Client: The target is phosphoglycerate mutase from Alphaproteobacteria: MFLVRHGESEFNQAFRKTRRDPGIIDPSLTPLGIQQIQQTADFFRDKDIQFCVSSPYQRALQTSAVLFDLTIHNLTVNFLASEQFGFSCDIGSPRSELEKKWPQIDFENLAEVWWPSEPETENAVDKRGALFLQETSNRFLNTDKLVVVSHWGFIKSVTGFSLENGSVVEFREDISNCVVYQPPL

The starting minibinder is: MKFIFTVENIDEALKKLVEWAKKKGMSFEEAVEEFKRRIKEGNNRKIEQYKDDYIEDIRDYWAELQ

Predicted structure:
């Protein structure tokens, strides 16, 4: 299984300038973020990826759409792969709005308000990370052709790695995980 | 207990850290190491993600306080 951190978002870019929460809700990728993910797409070109699981945040959905053809790669949305809720960027878009923007994506298992109402603890993220791994192991017989598009905090919880935007970690339950790609941008 | 850094308290907590460190006669570098130690002990990934940005805030507050 490969875990990918989304490309640079408008929140990441603005935070770097002011070092404060810029109040950007569910941000999109920046042009640099798109370029980062185009480089990450090159890494996957020879991997024969068959499945993509994305968090419901716009930055993850856009990353998935740059990496893959959403219909060919059997994209599914799983809110368990969401970022730890804490900043304005972790306020999601309602399902009804996601359905309008992403008509090819099935959101039927997503609540209208699917993000937490309060800041998450690290323990809460660790618990839903464990649930995510169990659900994924049950759903996919072979995860070698699976890419999960997620976030810094979720990937840190599951793997222990602090990923840069667009970077890739290979997760294996029975051996050590490793970072296998980082886009140069 | 010393305060734990959170998303909600980060601005106030960084200012208090700088004030406390200056009162203790610490260097800027020692204050930064204390910040890093506290975010590790607090196991706070939301703050850890932007650690380098918050270190720059410590630098700015350090320069502002007499």
């Amino acid at each position: 299984m490969f875990l990918v951190r989304h490309g640079e978002s408008e929140f990441n870019q603005a935070f770097r300038k002011t070092r404060r929460d810029p109040g950007i809700i569910d941000p999109s990728l920046t042009p640099l973020g798109i370029q980062q993910i185009q480089q990450t797409a090159d890494f996957f070109r020879d991997k024969d990826i068959q499945f993509c699981v994305s968090s419901p945040y716009q930055r993850a959905l856009q990353t998935s759409a740059v990496l893959f053809d959403l219909t060919i790669h059997n994209l599914t949305v799983n809110f368990l792969a969401s970022e730890q809720f804490g900043f304005s960027c972790d306020i999601g878009s309602p399902r009804s709005e996601l359905e309008k923007k992403w008509p090819q994506i099935d959101f039927e298992n997503l609540a209208e308000v699917w993000w937490p109402s309060e800041p998450e603890t690290e323990n809460a993220v660790d618990k839903r990370g464990a649930l995510f791994l169990q659900e994924t192991s049950n759903r996919f017989l072979n995860t070698d052709k699976l890419v999960v598009v997620s976030h810094w905090g979720f990937i840190k919880s599951v793997t222990g790695f602090s990923l840069e935007n667009g970077s890739v970690v290979e997760f294996r339950e029975d051996i050590s995980n490793c970072v296998v790609y980082q886009p140069p941008l | 207990m010393k305060f734990i850094f959170t998303v909600e308290n980060i601005d106030e907590a960084l200012k208090k850290l700088v004030e406390w460190a200056k009162k203790k006669g610490m260097s800027f570098e020692e204050a930064v190491e204390e910040f890093k130690r506290r975010i590790k002990e607090g196991n706070n990934r939301k703050i850890e993600q932007y650690k380098d940005d918050y270190i720059e805030d410590i630098r700015d507050y350090w320069a502002e306080l007499q």

Consultant: All structures and binding effects here are computed estimates, untested by experiment.

Client: How is complex formation affected by phenylalanine in place of the binder's Tyr54 and alanine in place of Glu56?

Consultant: The originals touch target Phe15 and Arg19, respectively. Complex formation is predicted to be about unchanged, so the starting design remains the incumbent. Both contacts persist, suggesting the hydroxyl and carboxylate add little.

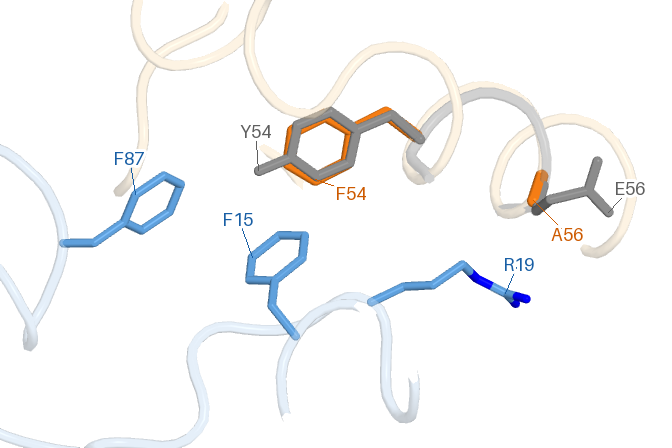
Phenylalanine in place of Tyr54 and alanine in place of Glu56 (old gray, new orange), with target Phe15 and Arg19 (blue). Dashes in these pictures mark polar contacts in a single prediction; only those that persist from model to model count as bonds in the text.

Client: How does proline in place of Asp11 stack up?

Consultant: Asp11 forms a salt bridge with target Arg20. The candidate is modelled as roughly level and is not kept. Proline still touches Arg20, so that bridge seems dispensable.

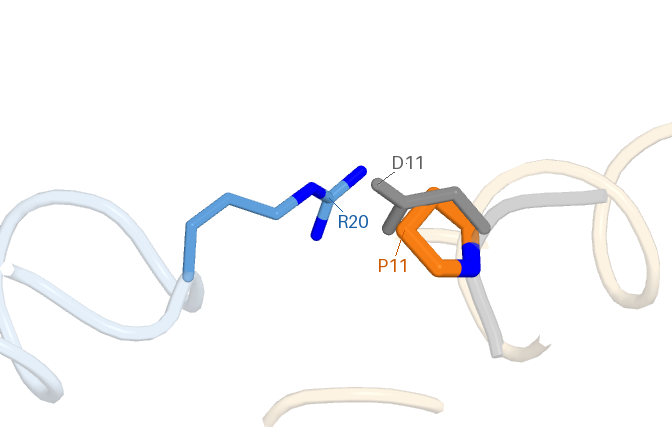
Proline in place of Asp11, with target Arg20.

Client: Were the binder to carry arginine in place of Asn43 and glutamine in place of Lys46, how would it fare?

Consultant: Asn43 hydrogen-bonds to target Glu122; Lys46 contacts target Gln84, Gly86 and Phe87 and pairs with Asp90. It is likely on par, so the incumbent stays. Arginine only grazes Glu122, and glutamine retains just Gln84. The contacts don't explain this tolerance.

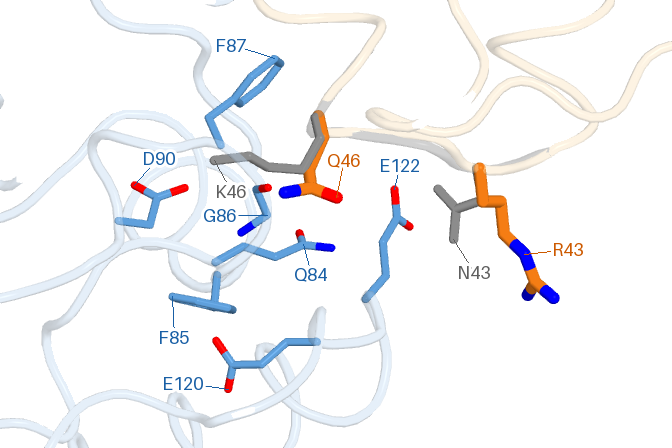
Arginine in place of Asn43 and glutamine in place of Lys46, with target Gln84, Asp90 and Glu122.

Client: What happens to affinity with alanine in place of Lys46 and aspartate in place of Glu48?

Consultant: Lys46 pairs with target Asp90; Glu48 rests on target Trp152 and pairs with Lys156. Predicted affinity falls. Alanine touches target Phe87 and aspartate keeps Trp152, but both salt bridges vanish, a plausible cause.

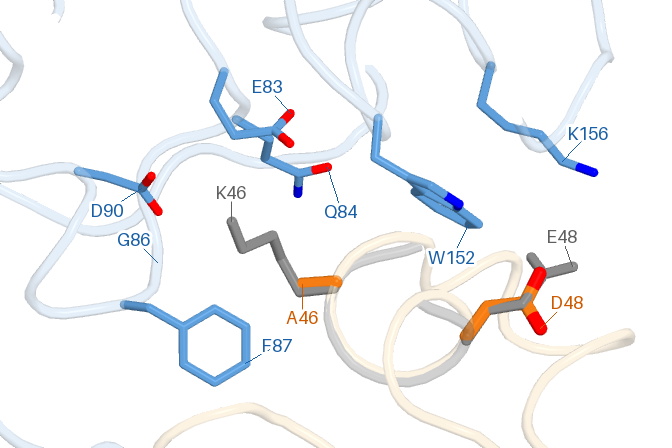
Alanine in place of Lys46 and aspartate in place of Glu48, with target Asp90, Trp152 and Lys156.

Client: True or false: asparagine in place of Asp53 with glycine in place of Asp57 weakens binding.

Consultant: Asp53 touches target Phe15 and Arg19; Asp57 bridges target Arg19 and Arg20. True, predicted binding is weaker. Asparagine hydrogen-bonds to the target backbone at Phe15 and Thr18, but glycine forfeits both salt bridges and may loosen the helix.

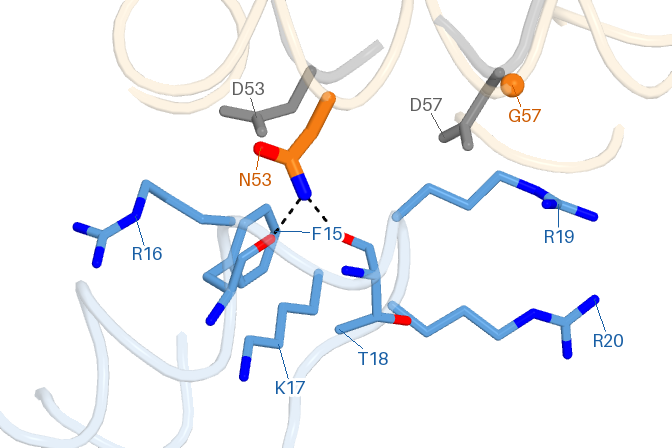
Asparagine in place of Asp53 and glycine in place of Asp57, with target Phe15, Arg19 and Arg20.

Client: What do you predict for lysine in place of Arg45 and tyrosine in place of Glu48?

Consultant: Arg45, on the third helix, lies against target Glu122, Trp152, Lys156 and Ser157 and pairs with Asp126; Glu48 pairs with Lys156. Complex formation is predicted to be strongly disfavoured. No reliable bound arrangement emerges, perhaps because two neighbouring charge pairs are disturbed.

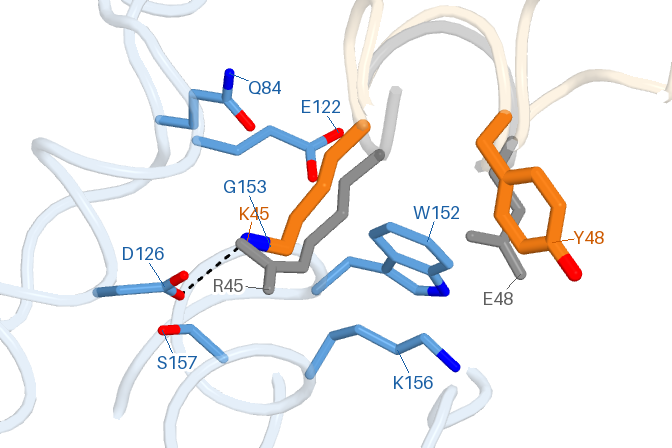
Lysine in place of Arg45 and tyrosine in place of Glu48, with target Asp126, Trp152 and Lys156.

Client: How does lysine in place of Glu48, with glutamate in place of Asp57, compare?

Consultant: Both original acids pair with positive target residues. This candidate is modelled far behind, with its placement uncertain. Lysine may repel target Lys156, though neither change is isolated.

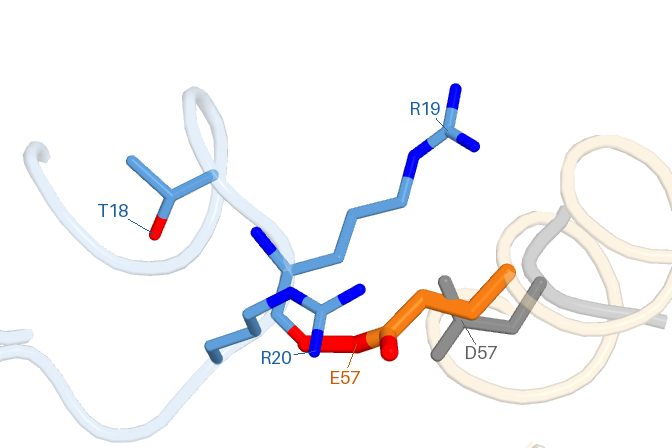
Glutamate in place of Asp57, with target Arg19 and Arg20.

Client: How would the binder fare with glutamate in place of Asp11 and tyrosine in place of Trp62?

Consultant: Asp11, on the first helix, pairs with target Arg20; Trp62 has no lasting target contact. It likely fares better, and becomes the incumbent. Glutamate keeps the bridge and tyrosine gains no steady partner, leaving the improvement unexplained.

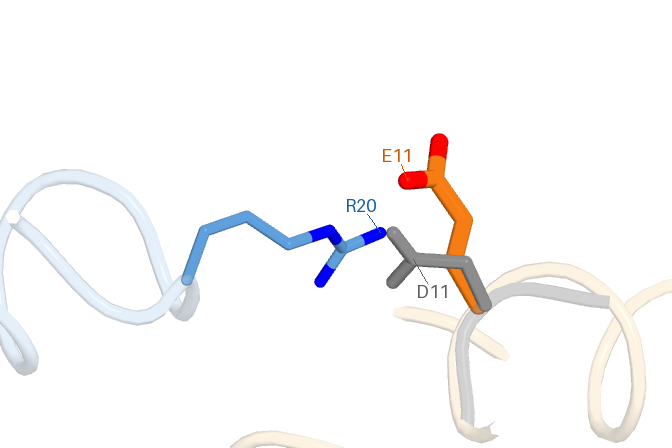
Glutamate in place of Asp11, with target Arg20.

Client: What happens to affinity with leucine in place of Arg45 and tryptophan in place of Asp57?

Consultant: Arg45 pairs with target Asp126, and Asp57 with target Arg19 and Arg20. Computed affinity falls. Leucine still meets target Trp152, and tryptophan leans on Arg19, but packing apparently cannot replace the lost salt bridges.

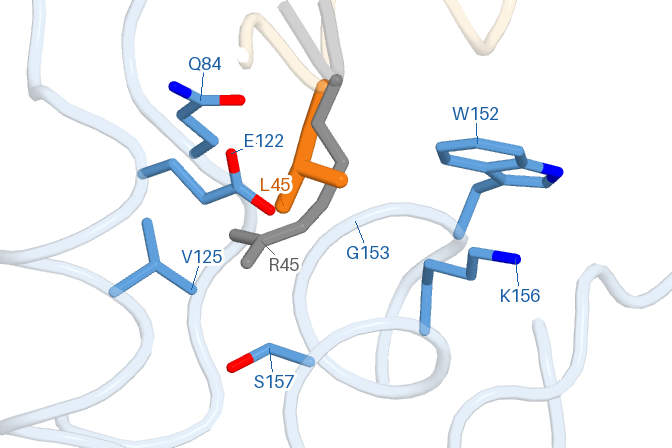
Leucine in place of Arg45, with target Glu122 and Trp152.

Client: True or false: alanine in place of Asp53 loosens binding.

Consultant: Asp53 sits against target Phe15 and Arg19. False; predicted binding is tighter, and the change is kept. Alanine holds both contacts, while binder Ile10 now touches target Arg20. A small, helix-favouring methyl group probably suits the aromatic neighbour better than a charge.

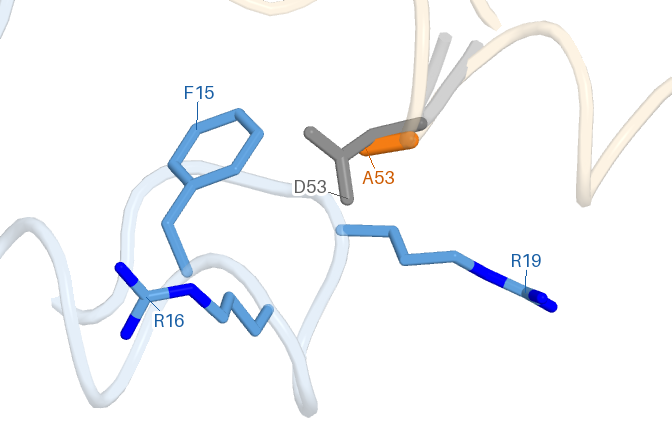
Alanine in place of Asp53, with target Phe15 and Arg19.

Client: What is the forecast for tyrosine in place of Arg45?

Consultant: Arg45 combines packing on target Trp152 with its bridge to Asp126. Complex formation is predicted to be disfavoured. Tyrosine adds contacts, including target Val125, but offers Asp126 only a hydrogen bond. Charge seems to matter more than extra packing.

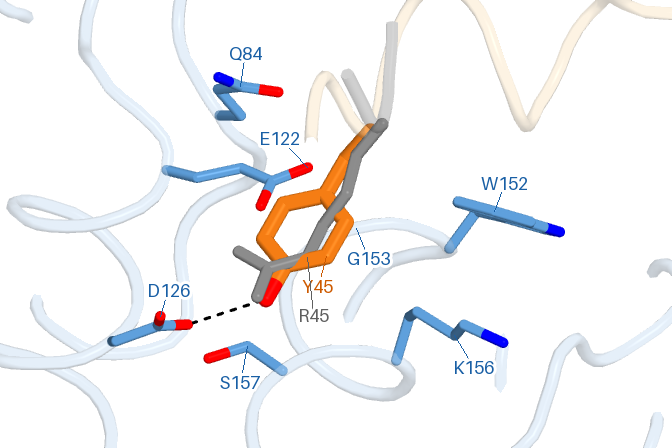
Tyrosine in place of Arg45, with target Asp126 and Trp152.

Client: How does aspartate in place of Glu11, with arginine in place of Tyr54, stack up?

Consultant: Glu11 now only brushes target Arg20; Tyr54 rests on target Phe15. The candidate is modelled far behind, without a dependable docking. Earlier designs tolerate Asp11, so I suspect arginine, which removes a ring and brings positive charge near the target's arginines.

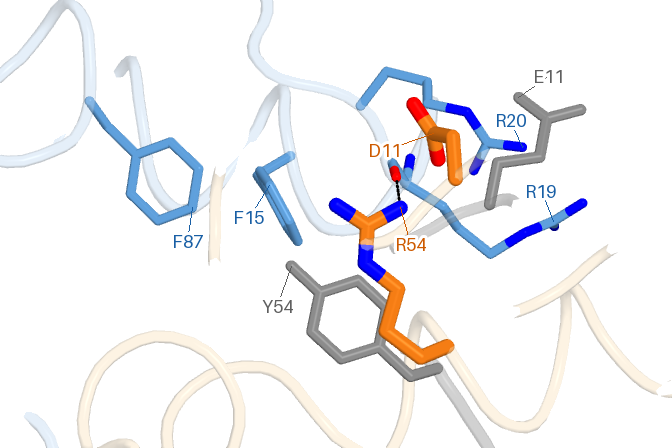
Aspartate in place of Glu11 and arginine in place of Tyr54, with target Phe15, Arg19 and Arg20.

Client: Suppose the binder carries isoleucine in place of Val7 and serine in place of Tyr54?

Consultant: Val7, in a loop, touches target Phe87, and Tyr54 target Phe15. It likely fares much worse, and the new contacts are unresolved. Losing the ring could explain that, although the bulkier isoleucine may contribute.

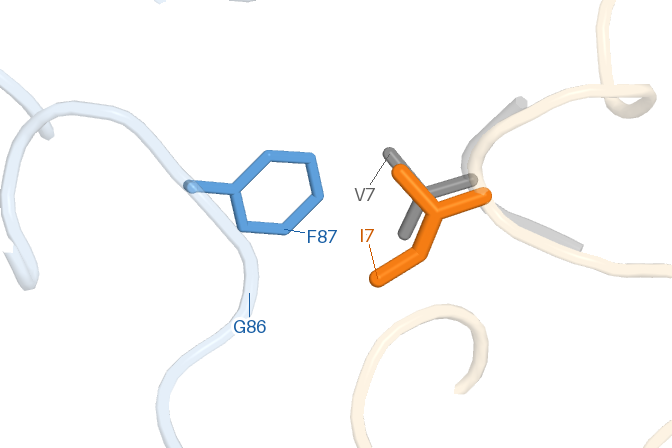
Isoleucine in place of Val7, with target Gly86 and Phe87.

Client: What happens to affinity with tyrosine in place of Leu14 and aspartate in place of Asn44?

Consultant: The originals just skim target Arg20 and Glu122, respectively. Predicted affinity falls sharply. Tyrosine remains peripheral, aspartate puts negative charge beside Glu122, and binder Tyr54 loses target Phe15. Repulsion is plausible, but either change could be responsible.

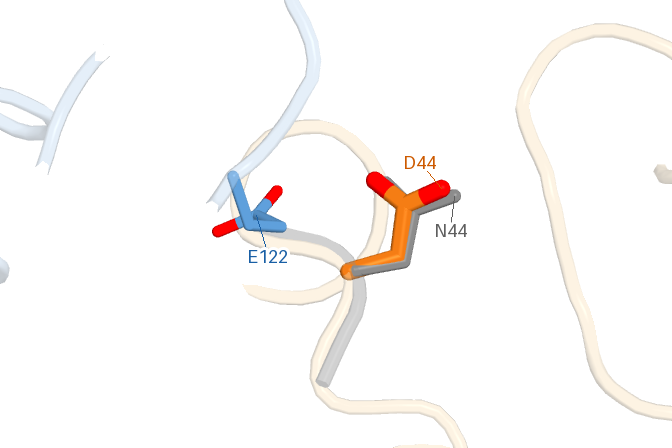
Aspartate in place of Asn44, with target Glu122.

Client: True or false: isoleucine in place of Tyr50 weakens binding.

Consultant: Tyr50 nestles among target Phe11, Phe15 and Phe87 and hydrogen-bonds to Asn12. True, predicted binding is far weaker, with no trustworthy bound structure. Isoleucine lacks both the ring and the hydroxyl that appear to suit this site.

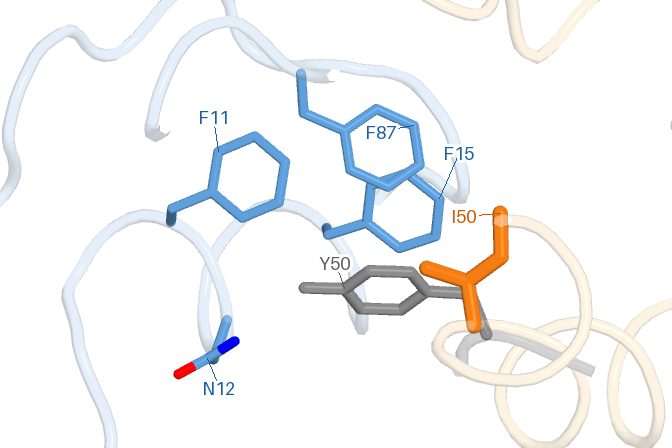
Isoleucine in place of Tyr50, with target Phe11, Asn12, Phe15 and Phe87.

Client: What do you predict for threonine in place of Ser27 and glutamine in place of Gly42?

Consultant: Neither Ser27, in a loop, nor Gly42, in the second helix, steadily touches the target. Complex formation is predicted to be favoured, and both changes are kept. Neither replacement gains a lasting contact to explain it; replacing glycine may stabilise the helix.

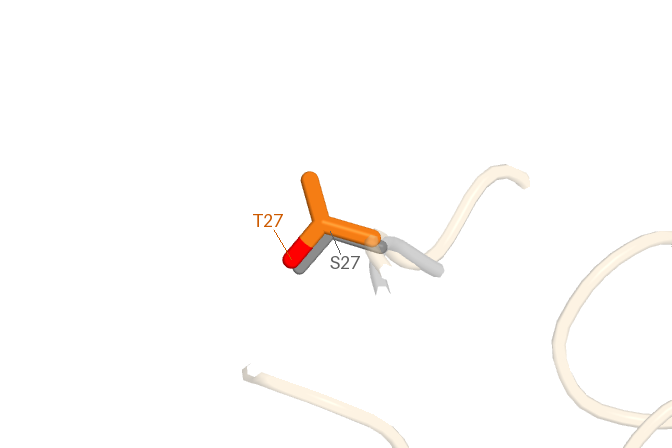
Threonine in place of Ser27, with no target residue close enough to show.

Client: Which design is best overall?

Consultant: The incumbent, carrying Glu11, Thr27, Gln42, Ala53 and Tyr62, has a confidently modelled interface and is predicted to bind far better than the start: MKFIFTVENIEEALKKLVEWAKKKGMTFEEAVEEFKRRIKEQNNRKIEQYKDAYIEDIRDYYAELQ

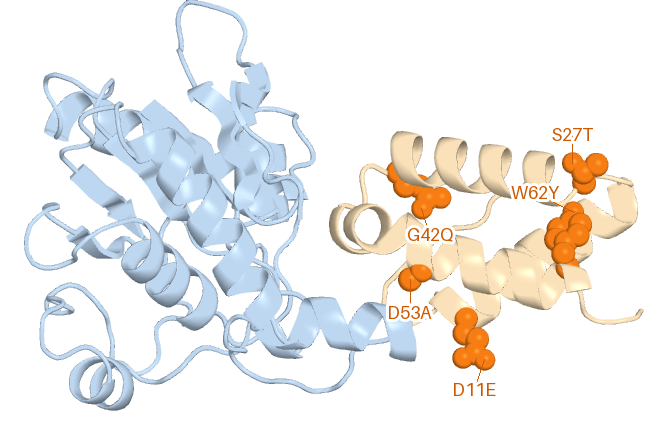
The final complex, with the target pale blue, the binder pale orange and changed side chains as orange spheres.

Client: What does this target want from a binder?

Consultant: The predictions favour an interface carried by the binder's third helix. The target's phenylalanine patch suits tyrosine at binder position 50, an aromatic ring at 54 and alanine at 53. Around it, they favour matched charges: binder Arg45 with target Asp126 and, judging only from paired changes, binder Glu48 with target Lys156 and binder Asp57 with target Arg19 and Arg20. Binder positions 11, 43 and 56 look more tolerant, and 46 appears to accept glutamine.

They argue against trading salt bridges for bulk, removing the rings at 50 and 54 and, more tentatively, placing like charges beside target Glu122 or Lys156 or putting glycine within a helix.